The target is the transcriptional coactivator p15 (PC4) C-terminal domain-containing protein from the DPANN group, or possibly one domain of it: MVIFVEKEVGRIPKNENTEIVVKVDDYGGTPGVTIREFVTSDRYTGFTKQGTRITKDQWDAFKKLIEEVKFD

The starting binder is an antibody Fv: VH: QVQLQQSGPRLVRPSQTLSLTCAISGDSITTENYSWNWIRQSPSRGLEWLGYTLGPDPENNDYAVSVKSRITVNPDTSRNQFTLQLNSVTPEDTALYYCARIKFEGPAEYWGQGTLVTVSS VL: QSALTQPASVSGSPGQSITISCTGTSSDDDLFILVSWYQQHPDKAPKVLLYYVRRRPSGVSSRFSGSKSGNTASLTISGLQAEDQADYHCSSADFNGTYVFGGGTKLTVL

The predicted pose of the binder on its target:
Amino acid sequence: MVIFVEKEVGRIPKNENTEIVVKVDDYGGTPGVTIREFVTSDRYTGFTKQGTRITKDQWDAFKKLIEEVKFD
Amino acid sequence: QVQLQQSGPRLVRPSQTLSLTCAISGDSITTENYSWNWIRQSPSRGLEWLGYTLGPDPENNDYAVSVKSRITVNPDTSRNQFTLQLNSVTPEDTALYYCARIKFEGPAEYWGQGTLVTVSS
Amino acid sequence: QSALTQPASVSGSPGQSITISCTGTSSDDDLFILVSWYQQHPDKAPKVLLYYVRRRPSGVSSRFSGSKSGNTASLTISGLQAEDQADYHCSSADFNGTYVFGGGTKLTVL
């Protein structure tokens, strides 16, 4: 068994106080990507309930859908 | 070391509001990536998560569907504590109530001592 | 929203190993990921034994181990001791902040 290290891939600014964070993690045998908001403010700093997870098994399907996105 | 100390009444009449307080020592209610939770336990339902606050911003609170219309969890940063208010109680709300600190996406590592609340006439 | 199913009771003799199961309800759902286990002695608050399926907090004996296959997680207690007699609860959280617990399992050490 290989212990999987959680790794932050990067962040995208959303607004003054909020970033969208992309990270890879395992949580004990279910590797995947978490896309979640991180807030920095005087009253709270940390992740929020705004986010979702794409598992490793779902990843190829997810990427295929993203490649189909077009902005006119 | 982190300790959660509960206080509040142990007997509440039906239709009244149940109010409990959880005082935090050894940590701050604003500490990064923690939620401040209420969980109750009864013989019929076992452990039941009720809701949490992440801090004073109400958009950061969340509640279980079963109690969402009746519950409020209020942080008090100046006193380093948080409260449970559960409105319009019935005997089905009789339970052992715990407060807990949970790391976001993590386990509940710290629990209060528990408060047995009886709802009866 | 989902109930977690645990056996109501299990028993074992000192020195033996036992396994307690925890089954989520969704067959195609990856929301059964953030699995934790708690030990609860009478008149005490629950104490975390494992989180993220198999990670042990500091101070928890290596006699406690965890695994998951599909939507069933397992707690294994090896080398049973009298003090292991307690209630055991599994929990899962979804990534939207909902927490659920299993019904609990009473372990009797005979």

The site covers the target's strands and loops from T34 to R53, together with the loop residues Y27 and G28. The heavy chain mainly meets target R36 and the stretch from R43 to K49, while the light chain gathers around target Y27. Numbering is sequential along each chain. All structures, and every judgment of how a mutation affects binding, are computed rather than measured. Each variant is built on and compared with the baseline, the best design so far.

With heavy-chain E105M, computed binding is essentially unchanged. The CDR-H3 glutamate forms salt bridges with target K23 and R36 and a hydrogen bond to Y27, whereas methionine only grazes Y27 and R36. These polar bonds may bring little net benefit, perhaps because charged groups must shed water to form them. The mutation is not kept.

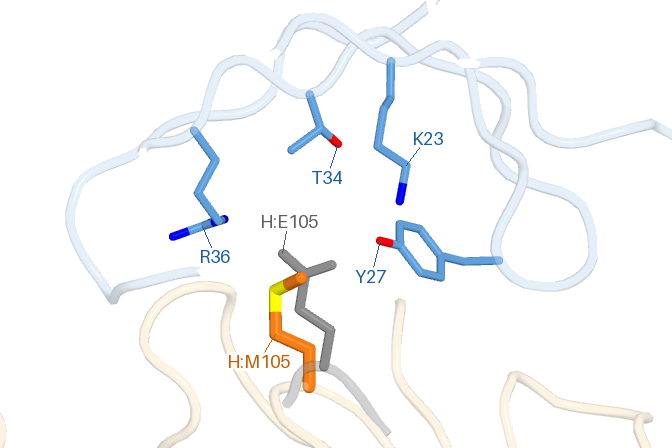
Heavy-chain E105M beside target K23, Y27, T34 and R36, with the old side chain gray, the new one orange and target residues blue. Throughout, dashed lines are the polar contacts of just the one model drawn; a bond that most other predictions lack is treated as absent in the text.

Combining heavy-chain P56E and E105M with light-chain I33Y gives about the same ranking, so the baseline stands. Heavy-chain M105 lies against target Y27 and R36, but heavy-chain E56 loses target R43, and light-chain Y33 keeps target T30 without Y27. The pose shifts, and heavy-chain N33 trades its hydrogen bonds to the target backbone for packing on Y44 and T48.

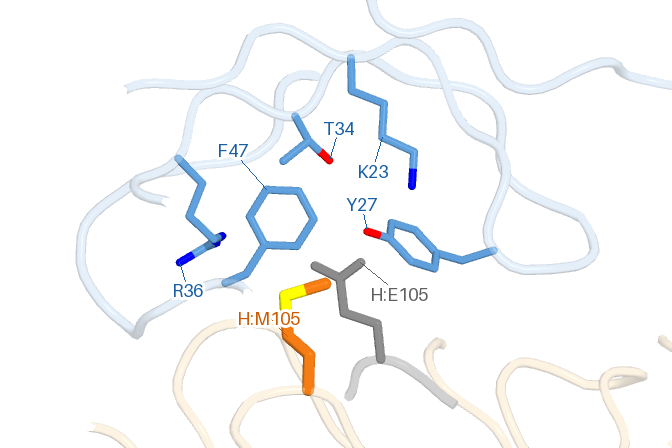
Heavy-chain E105M with target K23, Y27, T34, R36 and F47.

The variant carrying heavy-chain N33D, P56D and A108D plus light-chain I33F ranks worse. In the baseline, heavy-chain N33 bonds to the backbone of target T45 and F47, heavy-chain P56 rests on target R43, and light-chain I33 meets target Y27 and T30. The variant cannot be placed reliably, so its contacts offer no explanation.

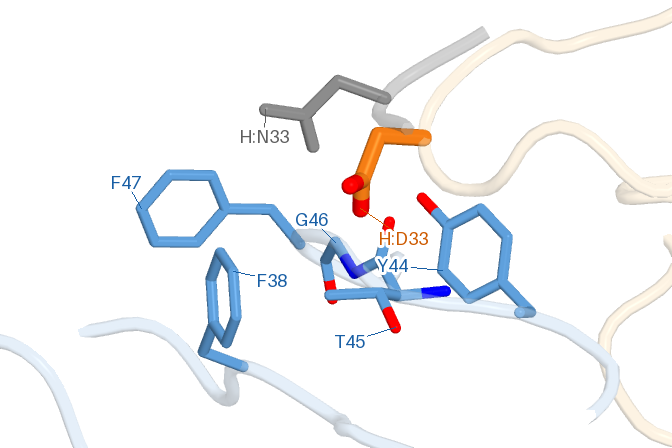
Heavy-chain N33D, laid onto the earlier pose, near target F38 and Y44 to F47.

Heavy-chain W36R leaves the modelled interaction about as strong as before and is not retained. Neither tryptophan nor arginine at this CDR-H1 position makes lasting contact with the target.

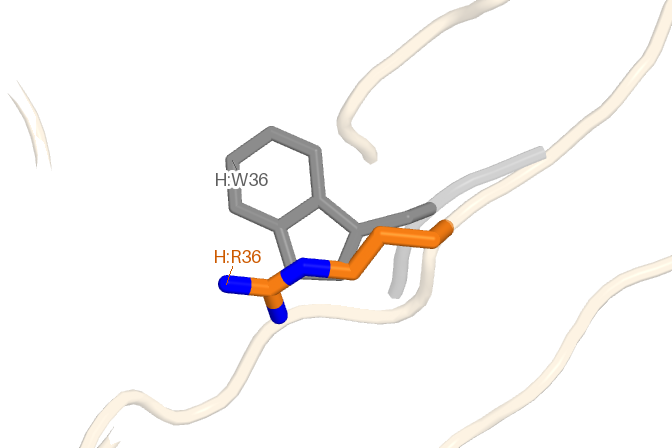
Heavy-chain W36R, with no target residue near enough to draw.

When heavy-chain F104E joins light-chain D30Q and Y52I, computed binding goes down sharply. The original CDR-H3 phenylalanine sits against target R36, F47, T48 and K49. Light-chain D30 bonds to target Q58, and light-chain Y52 leans on target Y27. No dependable pose emerges. Replacing a well-packed ring with a charge is plausibly costly, but that mutation is not isolated.

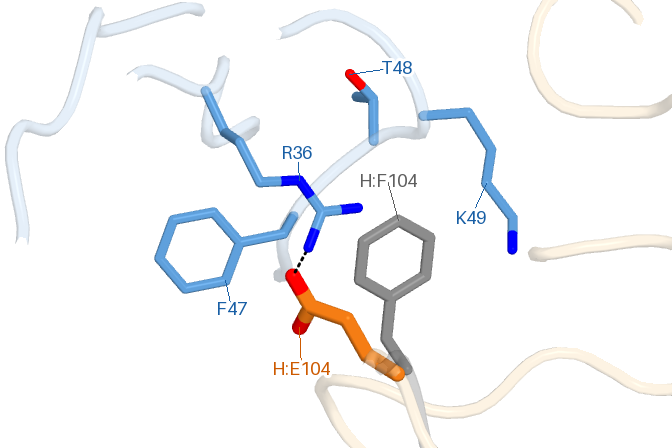
Heavy-chain F104E among target R36, F47, T48 and K49.

Rewriting CDR-L2 with light-chain Y52I, V53K, R54S and R55H makes the modelled interaction much weaker. The original loop covers target M1, Y27 and G28 and brushes F4 and E6, while the variant's placement is uncertain. Both this variant and the preceding one remove light-chain Y52, which suggests, without proving, that its ring matters.

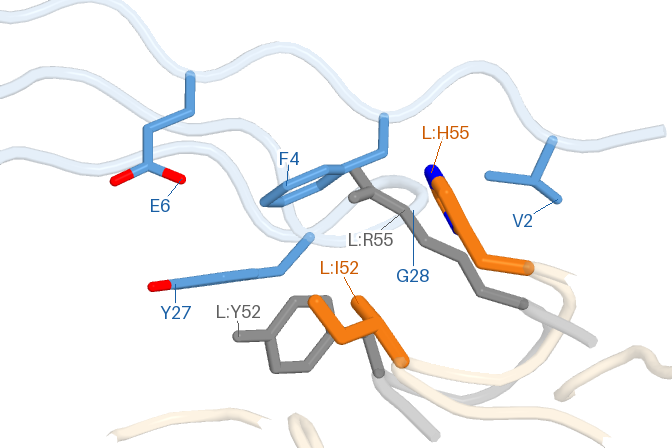
Light-chain Y52I and R55H with target V2, F4, E6, Y27 and G28.

A variant with heavy-chain N33W and F104Q and light-chain D30S is expected to be a weaker binder. It puts a bulky ring where asparagine bonds to the target backbone, removes the ring beside target F47, and shortens the partner of target Q58. Without a trustworthy pose, the cause remains open.

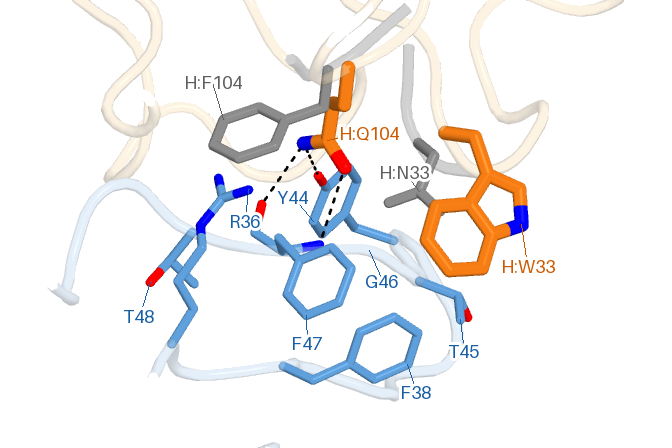
Heavy-chain F104Q and N33W near target R36, F38 and Y44 to T48.

Together, heavy-chain W36R, P56E and E105M rank better and become the new baseline. Heavy-chain E56 lies against target R43 as proline did, now offering an opposite charge, and heavy-chain M105 skims target Y27 and R36. Light-chain R54 gains target F4, while heavy-chain F104 loses target R36. W36R and E105M are each neutral alone, which points to P56E or the combination. P56E also appears in an earlier neutral variant, so any benefit seems to depend on context.

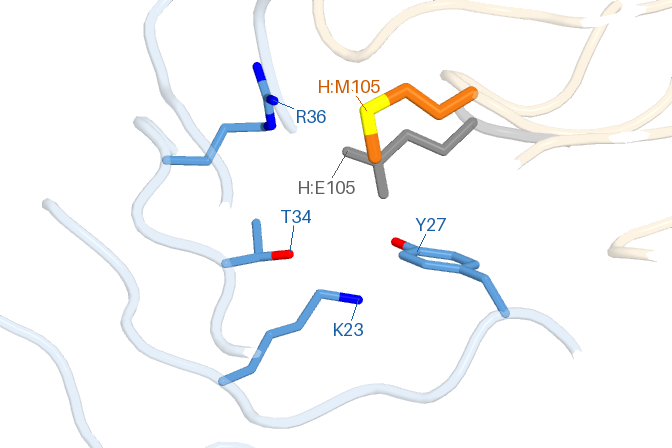
Heavy-chain E105M next to target K23, Y27, T34 and R36.

Adding heavy-chain E32H, L54W and E56Q with light-chain F95W yields a variant that ranks far worse. In the baseline, the three heavy-chain residues cover target R43, Y44, T45 and T48, and light-chain F95 sits against target Y27 and R53. Two tryptophans may crowd the interface, but the pose is too uncertain to confirm this.

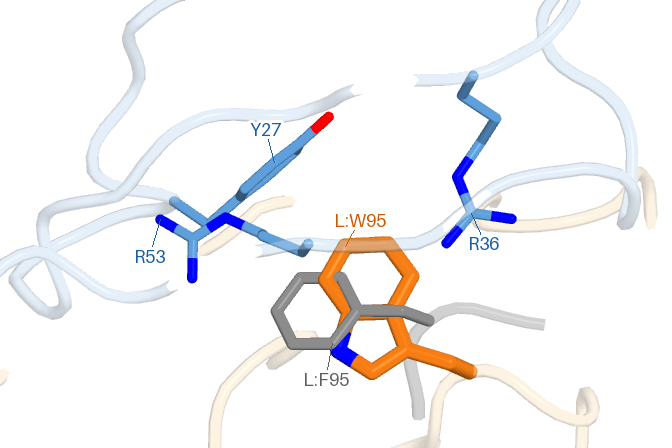
Light-chain F95W with target Y27, R36 and R53.

With light-chain I33L, computed binding goes up, and the mutation is carried forward. This CDR-L1 residue keeps target Y27 and releases T30. Light-chain F95 exchanges target Y27 for packing on T34 and R36, and heavy-chain F104 regains target R36. Leucine branches farther from the backbone than isoleucine, which may let neighbouring rings settle against the target's strand.

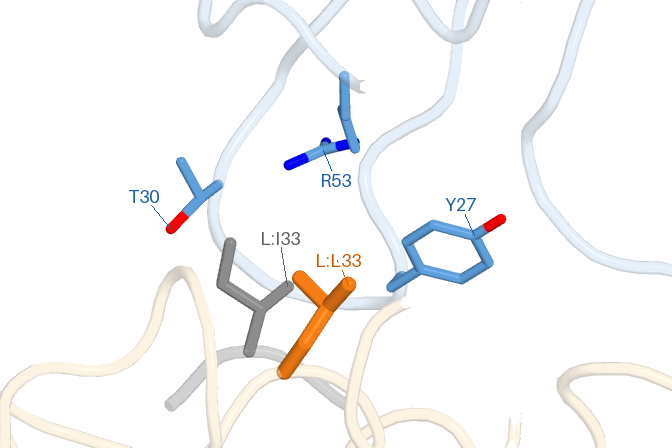
Light-chain I33L beside target Y27, T30 and R53.

Heavy-chain N33V with light-chain Y52Q, R54H and F95T weakens the modelled interaction. Heavy-chain V33 touches target V39, Y44 and G46 but lacks asparagine's hydrogen bonds, and light-chain H54 gives up target G28 for F4. Light-chain T95 keeps the backbone bond to target R36, yet packs only against R53, where phenylalanine also covered T34, R36, G51 and T52. The pose shifts, and any of these losses could contribute.

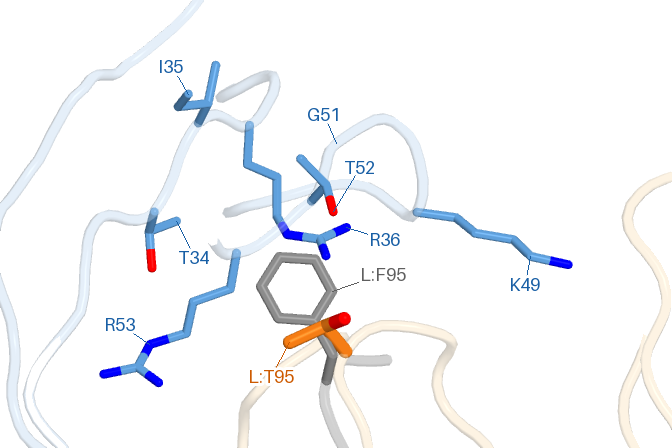
Light-chain F95T near target T34 to R36, K49 and G51 to R53.

The variant with heavy-chain P58E and light-chain L31D, L34F and R54S is expected to be a stronger binder and becomes the baseline. Neither new acid steadily touches the target. Light-chain F34 keeps target Y27, while light-chain S54 lets go of target G28. In CDR-H2, heavy-chain E56 trades packing on target R43 for a backbone hydrogen bond to it and contact with Y44, and heavy-chain N60 bonds to the backbone of target K49. A better-seated loop may explain the gain, though no single mutation can be credited.

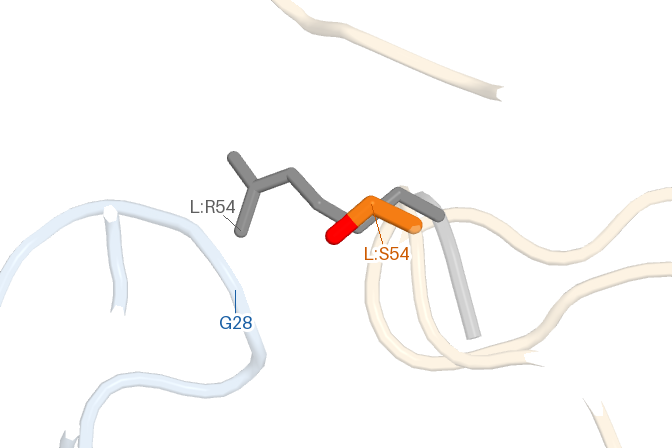
Light-chain R54S next to target G28.

Heavy-chain N60D alone sends computed binding steeply down. The asparagine rests on target T48 and bonds to Q50 and the K49 backbone, whereas aspartate merely brushes K49. The pose shifts, and heavy-chain N33 loses its backbone bond with target T45. Aspartate has a similar shape but lacks the amide's hydrogen-bond donor, which is probably what this position needs.

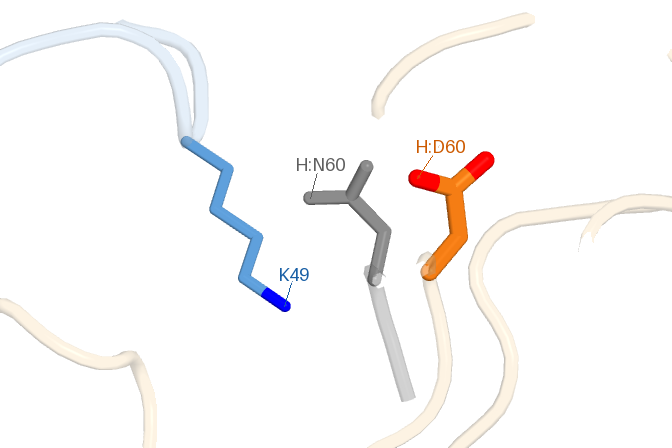
Heavy-chain N60D near target K49, with the old binder laid onto the new pose.

Light-chain D28W ranks about level with the baseline and is not adopted. Neither side chain at this CDR-L1 position steadily reaches the target. Heavy-chain L54 loses target T48 and heavy-chain M105 loses target R36, without evident cost.

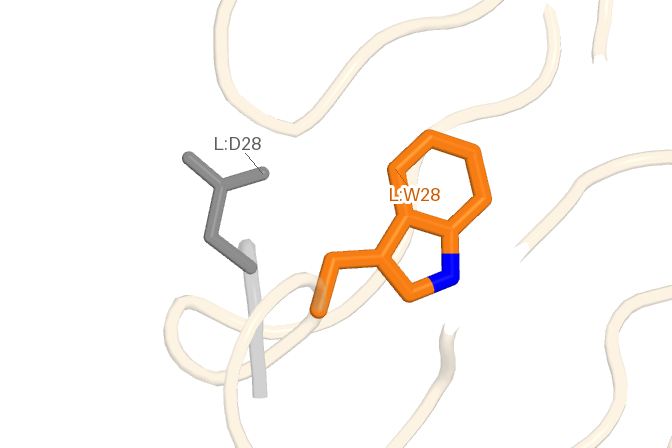
Light-chain D28W, with the old binder laid onto the new pose and no target residue near enough to draw.

After heavy-chain M105D, the modelled interaction gets far weaker. Methionine lies along target Y27 and R36, but aspartate only grazes F47, and heavy-chain E56 loses its backbone bond to target R43. Since glutamate matched methionine earlier, charge alone is an unlikely cause. Aspartate may be too short either to pack or to form salt bridges.

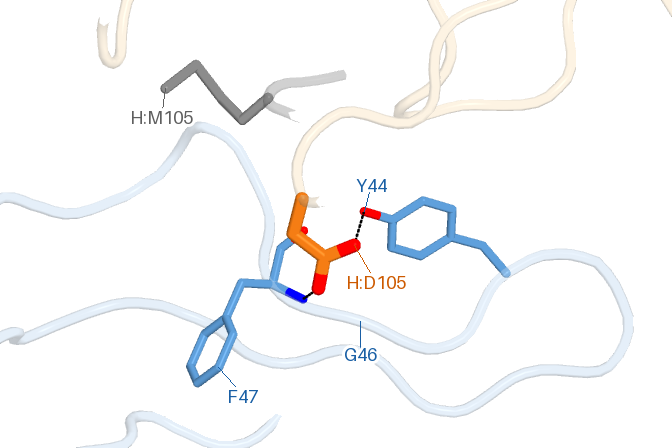
Heavy-chain M105D near target Y44, G46 and F47, with the old binder laid onto the new pose.

Heavy-chain L54F and M105Q with light-chain F34W and R55Y rank much worse. Heavy-chain F54 adds contacts with target F47 and K49, light-chain W34 keeps target Y27, and light-chain Y55 skims target I3 and V5. However, heavy-chain Q105 scarcely reaches target R36, heavy-chain E56 loses its salt bridge to target R43, and heavy-chain N33 loses its backbone bond with target T45. The larger rings may displace these polar contacts.

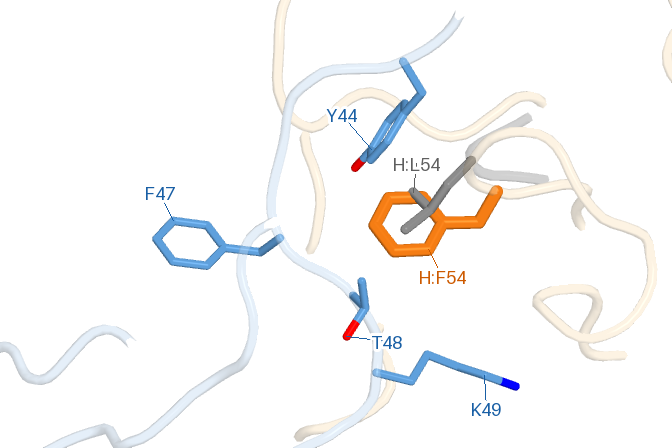
Heavy-chain L54F among target Y44, F47, T48 and K49.

The best design overall carries heavy-chain W36R, P56E, P58E and E105M and light-chain L31D, I33L, L34F and R54S. It ranks far better than the start, with a confidently predicted interface: VH: QVQLQQSGPRLVRPSQTLSLTCAISGDSITTENYSRNWIRQSPSRGLEWLGYTLGEDEENNDYAVSVKSRITVNPDTSRNQFTLQLNSVTPEDTALYYCARIKFMGPAEYWGQGTLVTVSS VL: QSALTQPASVSGSPGQSITISCTGTSSDDDDFLFVSWYQQHPDKAPKVLLYYVSRRPSGVSSRFSGSKSGNTASLTISGLQAEDQADYHCSSADFNGTYVFGGGTKLTVL

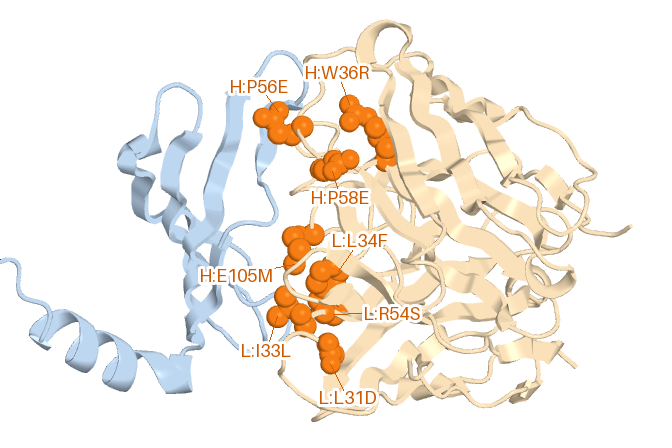
The final complex, with the target pale blue, the binder pale orange and the mutated side chains as orange spheres.

The predictions favor a heavy chain that follows target R43 to Q50 with well-placed polar groups: amides at N33 and N60 for the target backbone, and acids at E56 and D62 for target R43 and K49. They favor phenylalanines at heavy-chain 104 and light-chain 95 around target R36, although those positions change only in combinations. Target Y27 is best surrounded by light-chain L33, F34 and Y52, with a long side chain such as methionine at heavy-chain 105. The clearest mutations to avoid are aspartates at heavy-chain 60 and 105. Variants that remove the central aromatic rings or enlarge heavy-chain L54 are also predicted to bind more weakly.